Engineering a nanobody against PhnB

The target is the putative glyoxalase superfamily protein PhnB from Alphaproteobacteria.

Target sequence: MGTEIIPYLFYRDVPAALDWLRRVFGFQEESRHPTSGGGMHASMLLDGQRIMMGQGSDAWRMVAPSDETKATAGIFVYVPDVRAHHARAEAAGAEISQPLADHGYGLTYTVWDLDQHPWYFTQASD

Starting nanobody, numbered sequentially along the chain: QVQLVETGGGLVQAGGSLRLSCAASGRTLSQYYVAWFRQAPGTEREFVALINYAGDPKYADSVKGRFVISRDNDKNMAYLQMNSLKSEDTAIYYCGAQRGVSSNEYGRADKYSYWGQGTQVTVSS

Co-folded model of the target and the binder:
């Protein structure tokens, strides 16, 4: 098996995050597995690209972003049609942090997810 | 950060009704779970009701069928309609908010990061 890098994100309510990511960003659920502590581990696909998520733990310093902690990483996503993706997220009421604009590397918008992870969605310039 | 303000408390006779409001500012509530907790003197905050970001409610057994939680994201408000009030409903009612709370943790006040100052509800017999 080859090397694969998969983002693992922490959410406060993983079942709700799965629904939100499907509805707002168009991810499709791949799997979900309850953990012994009452939390959830899950994975989702967008155009065959995988992310994973879990509830995290304060004890292990694995938490969702907050106003106090901020976010220390973002997810940058190339999509084939960013105007359509932006329209979907906007219609779903997502918190757009930077409007759709051309930044030289492609047409991009930025958006907060349910737990304030920052996402960048870009349609690359040809 | 979100700031919360409760209104609508007061004195009411047993069997009566009140509607509490939770007004938010600073951020929109649209991605927040909103909960109502209550606290009588000498007790810890007790879970009353929660509404998730999608509008799905949960209730403590002691209020189920009598209280209705709702939200209006356009007005940045959440509400608690309290019907058939009993003397044991007397408490300070607090709205709390968090972007998500796992279903097995709804009743834990320490899972909510933002709180209002509370509104007193007093039910006389």
């Amino acid at each position: 098996m080859g090397t694969e890098i998969i983002p693992y994100l922490f959410y406060r309510d993983v079942p709700a995050a799965l629904d939100w990511l499907r509805r707002v960003f168009g991810f499709q659920e791949e799997s979900r597995h309850p953990t012994s502590g009452g939390g959830m581990h899950a994975s989702m696909l967008l155009d065959g690209q995988r992310i994973m998520m879990g509830q995290g733990s304060d004890a292990w310093r694995m938490v969702a972003p907050s106003d106090e902690t901020k976010a220390t990483a973002g997810i940058f996503v190339y999509v084939p049609d960013v105007r359509a993706h932006h329209a979907r997220a906007e219609a779903a009421g997502a918190e757009i942090s930077q409007p759709l604009a051309d930044h030289g590397y492609g047409l991009t918008y930025t958006v907060w997810d349910l737990d304030q992870h920052p996402w960048y969605f870009t349609q690359a310039s040809d | 950060q979100v700031q919360l303000v409760e209104t609508g408390g007061g004195l009411v006779q047993a069997g009566g009704s009140l509607r509490l409001s939770c007004a938010a500012s600073g951020r929109t509530l649209s991605q927040y779970y909103v909960a109502w907790f209550r606290q009588a003197p000498g007790t810890e905050r007790e879970f009353v009701a929660l509404i998730n970001y999608a509008g799905d409610p949960k209730y403590a057994d002691s209020v189920k069928g009598r209280f209705v939680i709702s939200r209006d994201n356009d007005k940045n408000m959440a509400y608690l309609q309290m019907n058939s009030l009993k003397s044991e409903d007397t408490a300070i009612y607090y709205c709390g908010a968090q972007r998500g709370v796992s279903s097995n943790e709804y009743g834990r006040a320490d899972k909510y990061s933002y709180w209002g100052q509370g509104t007193q509800v007093t039910v006389s017999s």

All structures here are predicted by computer, and each outcome is calculated from the modelled interface rather than measured.

The first design changes the binder's serine 102 and glutamate 105, both in CDR3, to tyrosine. In the starting nanobody, which serves as the reference, Ser102 grazes target Arg12, Asp13, Gly38 and Gln55, while Glu105 just reaches Gln55. The pair is predicted to impair binding. No reliable bound arrangement emerges, perhaps because an aromatic ring is too large for the space around position 102.

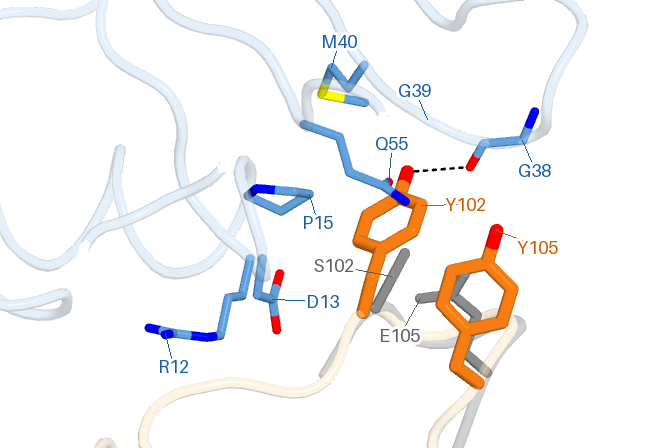
Serine 102 and glutamate 105 to tyrosine, with old side chains gray, new ones orange, and target residues, including Arg12, Asp13 and Gln55, blue. Only one of the repeated predictions is pictured each time, with dashes for its possible hydrogen bonds; the discussion ignores those that don't recur across predictions.

Again from the start, serine 102 goes to threonine, and CDR3 tyrosine 114, which hydrogen-bonds to target Asp67, goes to phenylalanine. The result is computed to be unfavorable, and the binder's placement becomes uncertain. Either swap could be responsible: phenylalanine lacks the hydrogen-bonding hydroxyl, and threonine adds a branch beside the backbone.

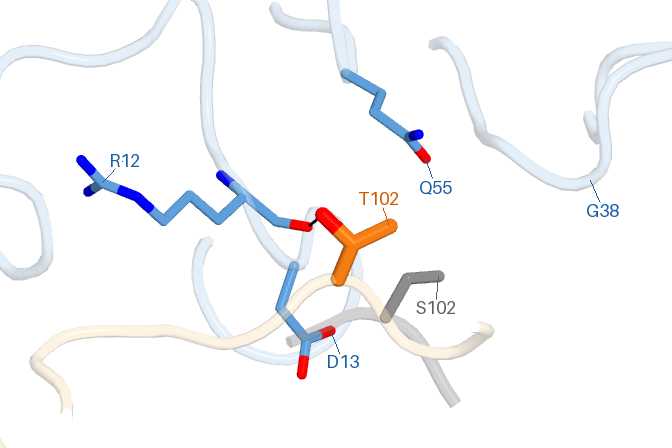
Serine 102 to threonine, near target Arg12, Asp13, Gly38 and Gln55.

The next design swaps arginine 27 to lysine and glutamine 31 to leucine in CDR1, and tyrosine 53 to aspartate in CDR2. Arg27 forms salt bridges with target Asp67 and Glu95, and Gln31 skims the surface around Glu95. Tyr53 hydrogen-bonds to target Asp19 and the Ala16 backbone and rests against Trp20 and Leu114. Predicted binding is impaired, with no dependable complex to inspect. Repulsion between the new aspartate and target Asp19 is one possible cause.

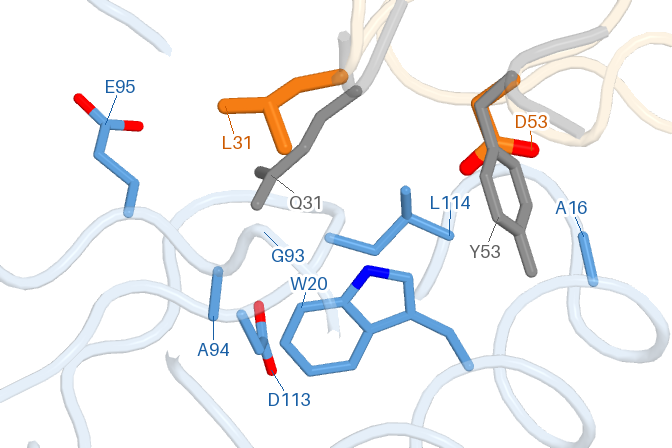
Tyrosine 53 to aspartate and glutamine 31 to leucine, overlaid on the reference near target Ala16, Trp20 and Glu95.

Within CDR1, serine 30 now goes to arginine and glutamine 31 to phenylalanine. Ser30 has no lasting partner, and Gln31 makes only glancing contacts. This design is predicted to improve binding and becomes the reference. Arg30 hydrogen-bonds to the backbone of target Gly93 and Phe31 lies against target Glu95, although binder Gln1 stops packing against target Asp67. The larger side chains probably reach surface that was little used before, but their separate shares are unknown.

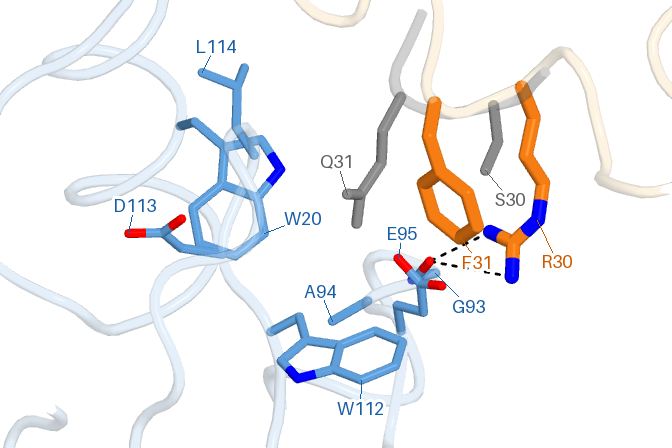
Serine 30 to arginine and glutamine 31 to phenylalanine, near target Trp20, Gly93 and Glu95.

On this background, CDR3 asparagine 104 goes to tyrosine and glutamate 105 to glutamine. Asn104 sits against target Gly38, and Glu105 now hydrogen-bonds to target Gln55. The combination is computed to be unfavorable and is dropped. Tyr104 keeps the Gly38 contact without adding another, while Gln105 has no stable partner. In this setting, a hydrogen bond may have been given up with nothing to offset it.

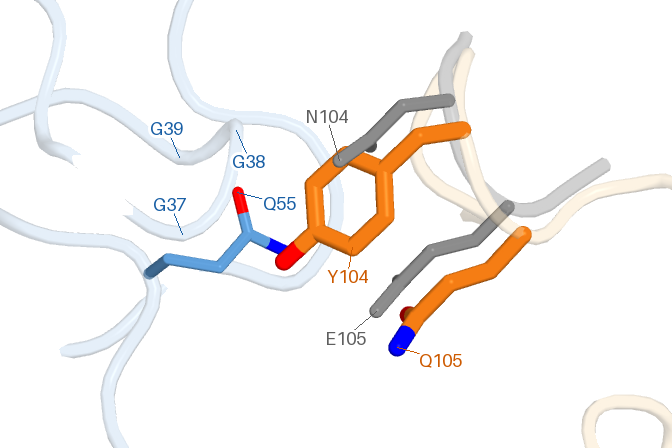
Asparagine 104 to tyrosine and glutamate 105 to glutamine, near target Gly38 and Gln55.

Another CDR3 design takes glycine 100 to aspartate, glutamate 105 to phenylalanine and tyrosine 114 to methionine. Gly100 brushes target Arg12 and Asp115, while Glu105 and Tyr114 hydrogen-bond to target Gln55 and Asp67, respectively. Together they are predicted to impair binding severely, and the nanobody cannot be placed with confidence. The swaps remove hydrogen-bonding groups and put a negative charge near target Asp115, either of which could be costly.

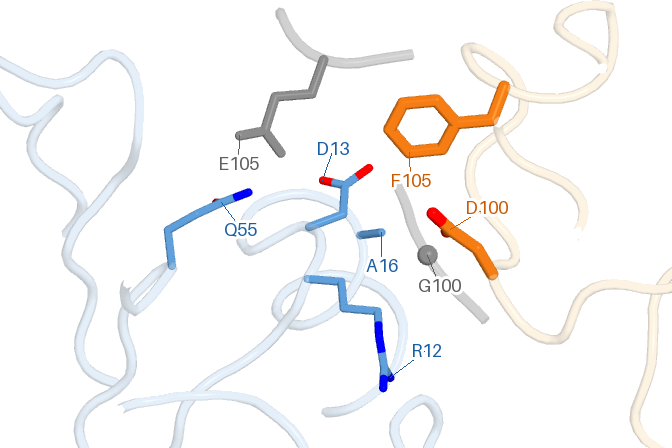
Glycine 100 to aspartate and glutamate 105 to phenylalanine, near target Arg12, Asp13 and Gln55.

Next come arginine 30 to serine, CDR3 arginine 99 to glutamine, and serine 102 to threonine. Arg30 holds the target's Gly93 backbone. Arg99 forms a salt bridge with target Glu95, hydrogen-bonds to the Leu114 backbone and leans on Gln116. Ser102 now hydrogen-bonds to target Gln55 and, backbone to backbone, to Arg12. This set is computed to be highly unfavorable, leaving the bound geometry unresolved. Neutral glutamine cannot replace the salt bridge, which plausibly explains part of the loss.

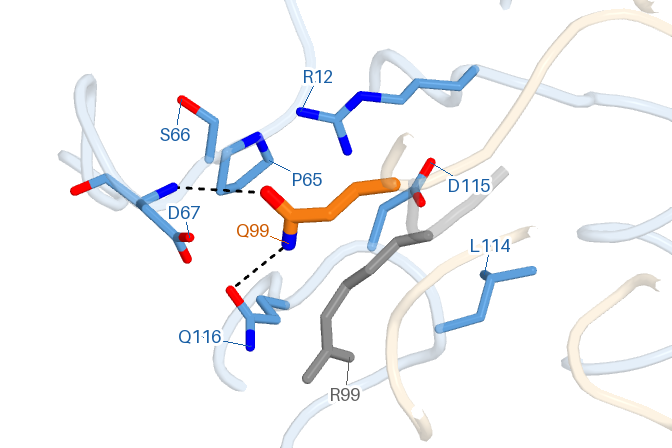
Arginine 99 to glutamine, near target Leu114, Asp115 and Gln116.

CDR1 tyrosine 33 then goes to aspartate, with valine 101 to lysine and serine 102 to glutamate in CDR3. Tyr33 packs against target Asp13 and hydrogen-bonds to it, Val101 grazes target Arg12 and Asp13, and Ser102 bonds to Arg12 and Gln55. A large impairment of binding is predicted. The new contacts cannot be trusted, but two added carboxylates near target Asp13 would be expected to repel it.

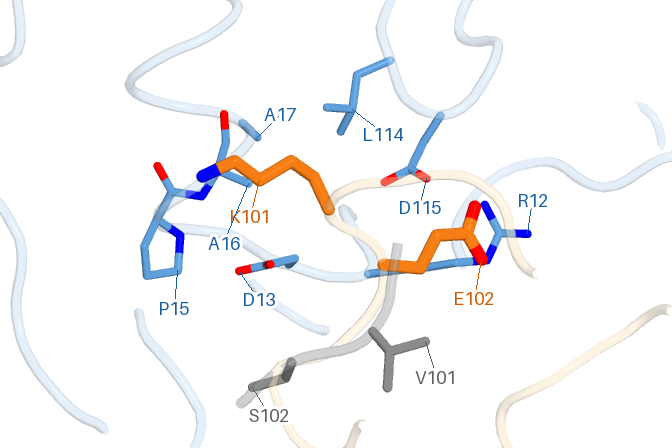
Valine 101 to lysine and serine 102 to glutamate, overlaid on the reference near target Arg12 and Asp13.

The following design swaps tyrosine 53 to threonine, serine 102 to alanine and asparagine 104 to tyrosine. In the reference, Tyr53 rests on target Leu114, Ser102 bonds to target Arg12 and Gln55, and Asn104 meets target Gly38. The swaps are computed to be favorable, and all are carried forward. Tyr104 lies across target Gly38 and Gly39 and hydrogen-bonds to the Gly39 backbone. Ala102 keeps the backbone bond to Arg12, Thr53 makes no lasting contact, and binder positions 102 and 105 both lose their bonds to Gln55. Glycines leave flat backbone exposed, which may suit a ring. Since Tyr104 also appears in an earlier, unfavorable design, any benefit seems to depend on the accompanying swaps.

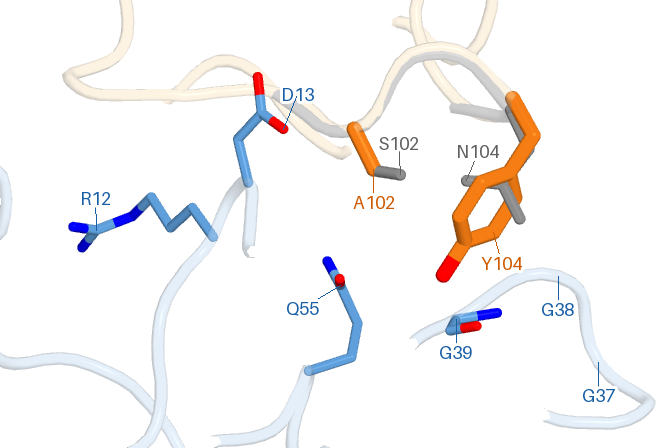
Asparagine 104 to tyrosine and serine 102 to alanine, near target Arg12, Gly38 and Gly39.

From this reference, phenylalanine 31 goes to valine, tyrosine 104 to threonine and glutamate 105 to aspartate. Phe31 covers target Glu95, Tyr104 covers target Gly38 and Gly39, and Glu105 scarcely reaches target Gln55. Predicted binding is sharply impaired, and no convincing complex forms. Short, branched side chains probably cannot span the surfaces that the rings cover.

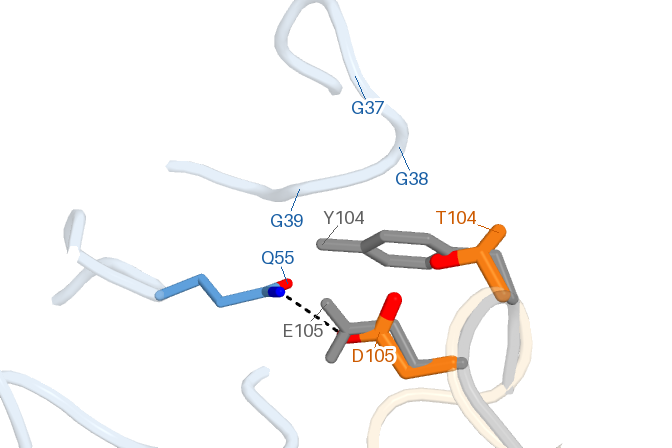
Tyrosine 104 to threonine and glutamate 105 to aspartate, near target Gly38, Gly39 and Gln55.

A related design takes phenylalanine 31 to leucine, arginine 99 to tyrosine and tyrosine 104 to asparagine. Phe31 and Arg99 both engage target Glu95, while Tyr104 lies on the target's glycine pair. The outcome is computed to be strongly unfavorable, with the binder's position in doubt. Losing the charge at 99 and the ring packing at 31 and 104 may loosen both patches at once.

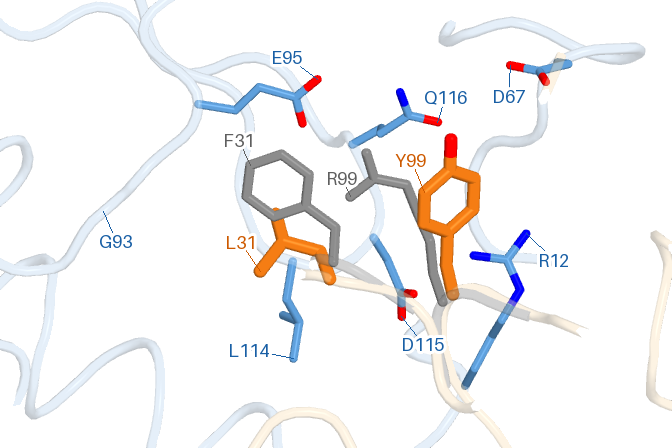
Arginine 99 to tyrosine and phenylalanine 31 to leucine, overlaid on the reference near target Glu95, Leu114 and Gln116.

Arginine 30 to leucine is next combined with glycine 100 to tyrosine and CDR3 lysine 111 to tyrosine. Arg30 bonds to the target's Gly93 backbone, Gly100 skims target Arg12 and Asp115, and Lys111 lightly touches target Asp58. These swaps are predicted to impair binding greatly and yield no credible placement. Leucine's side chain cannot hydrogen-bond, and position 100 may need the small size or flexibility of glycine.

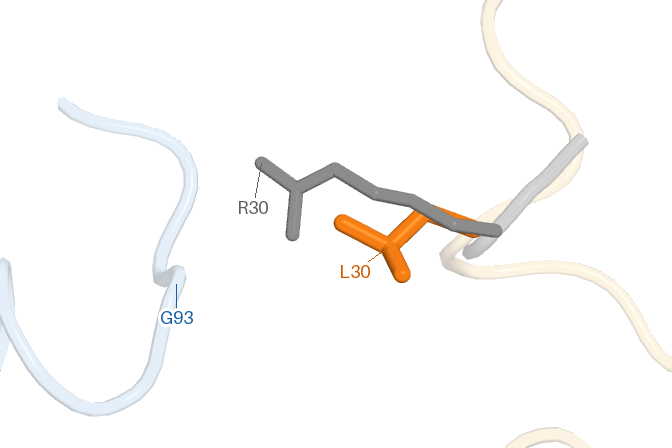
Arginine 30 to leucine, overlaid on the reference beside target Gly93.

Another design changes CDR2 lysine 58 to tyrosine, along with glutamate 105 to glutamine and tyrosine 106 to arginine in CDR3. Binder Lys58 and Tyr106 have no persistent target contacts, and Glu105 only grazes target Gln55. Binding is predicted to improve, making this the reference. Tyr58 and Arg106 find no steady partners, and Gln105 merely brushes target Arg12 and Gln55. Elsewhere, binder Lys111 gains a salt bridge with target Asp58, while binder Gln98 loses its hydrogen bond to Arg12. The swapped residues' own contacts do not explain the gain. A more positive CDR3 may suit this acidic site, and this time Glu105 has no hydrogen bond to lose.

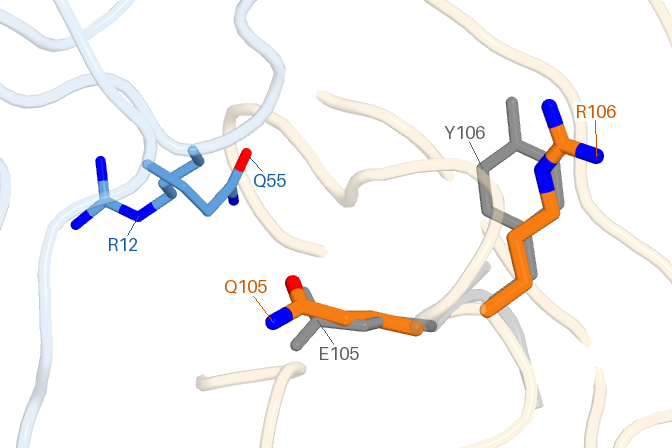
Glutamate 105 to glutamine and tyrosine 106 to arginine, with target Arg12 and Gln55.

Arginine 27 now goes to glutamine, arginine 99 to leucine and tyrosine 114 to proline. Arg27 and Tyr114 both hold target Asp67, and Arg99 pairs with target Glu95. The design is computed to be very unfavorable and has no well-defined binding mode. Removing both arginines probably deprives these acids of their partners, and proline may also distort the end of CDR3.

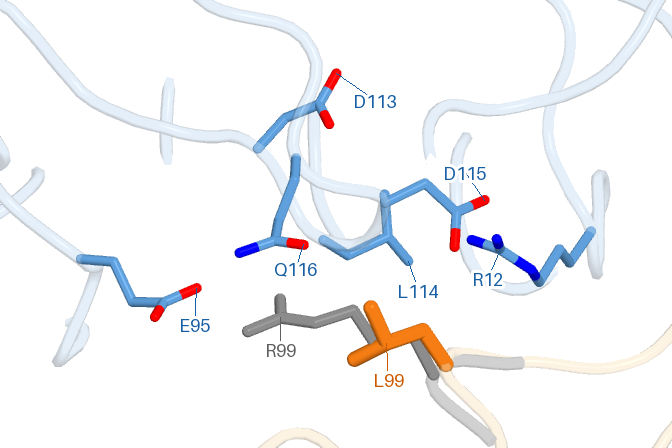
Arginine 99 to leucine, overlaid on the reference near target Glu95, Leu114 and Gln116.

From the same reference, CDR3 glutamine 98 goes to asparagine, arginine 99 to tyrosine and tyrosine 104 to isoleucine. Gln98 rests against target Arg12, Arg99 engages target Glu95, Leu114 and Gln116, and Tyr104 covers target Gly38, Gly39 and Gln55. The prediction is heavily impaired binding, without a trustworthy complex. Losing the arginine's charge and the flat ring at 104 is a likely cause, though neither is tested alone.

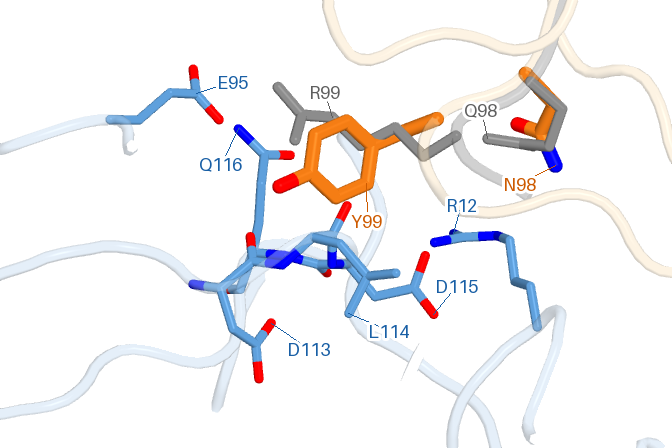
Arginine 99 to tyrosine and glutamine 98 to asparagine, overlaid on the reference near target Arg12, Glu95 and Gln116.

The best design overall therefore carries Arg30, Phe31, Thr53, Tyr58, Ala102, Tyr104, Gln105 and Arg106. It is predicted to bind far better than the start, and its interface is modelled with moderate confidence.

Final sequence: QVQLVETGGGLVQAGGSLRLSCAASGRTLRFYYVAWFRQAPGTEREFVALINTAGDPYYADSVKGRFVISRDNDKNMAYLQMNSLKSEDTAIYYCGAQRGVASYQRGRADKYSYWGQGTQVTVSS

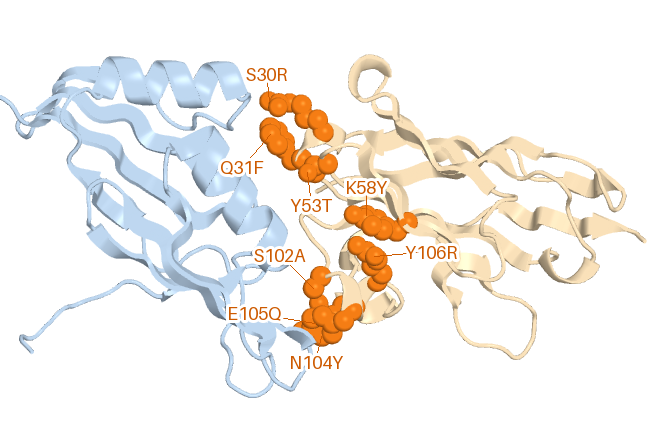
The final complex, with the target pale blue, the binder pale orange and side chains that differ from the start as orange spheres.

Against this target, the predictions favor a binder that meets acidic side chains with positive charges and hydrogen-bond donors. Binder Arg27 and Tyr114 serve target Asp67, Arg99 serves Glu95, Lys111 serves Asp58, and Tyr33 serves Asp13. They also favor a long donor at binder position 30 for the target's Gly93 backbone, and aromatic rings at 31 and 104 to cover target Glu95 and the Gly38 and Gly39 pair. Beside target Arg12, binder Gln98 supplies packing, and a small residue at 102 allows a backbone hydrogen bond.

The predictions disfavor replacing binder Arg99, enlarging positions 100 or 102, removing the rings at 31 and 104, losing Tyr114, and placing new acids near the target's aspartates. Because every design combines swaps, these preferences are inferred from contacts and recurring patterns, and no single swap's contribution is established.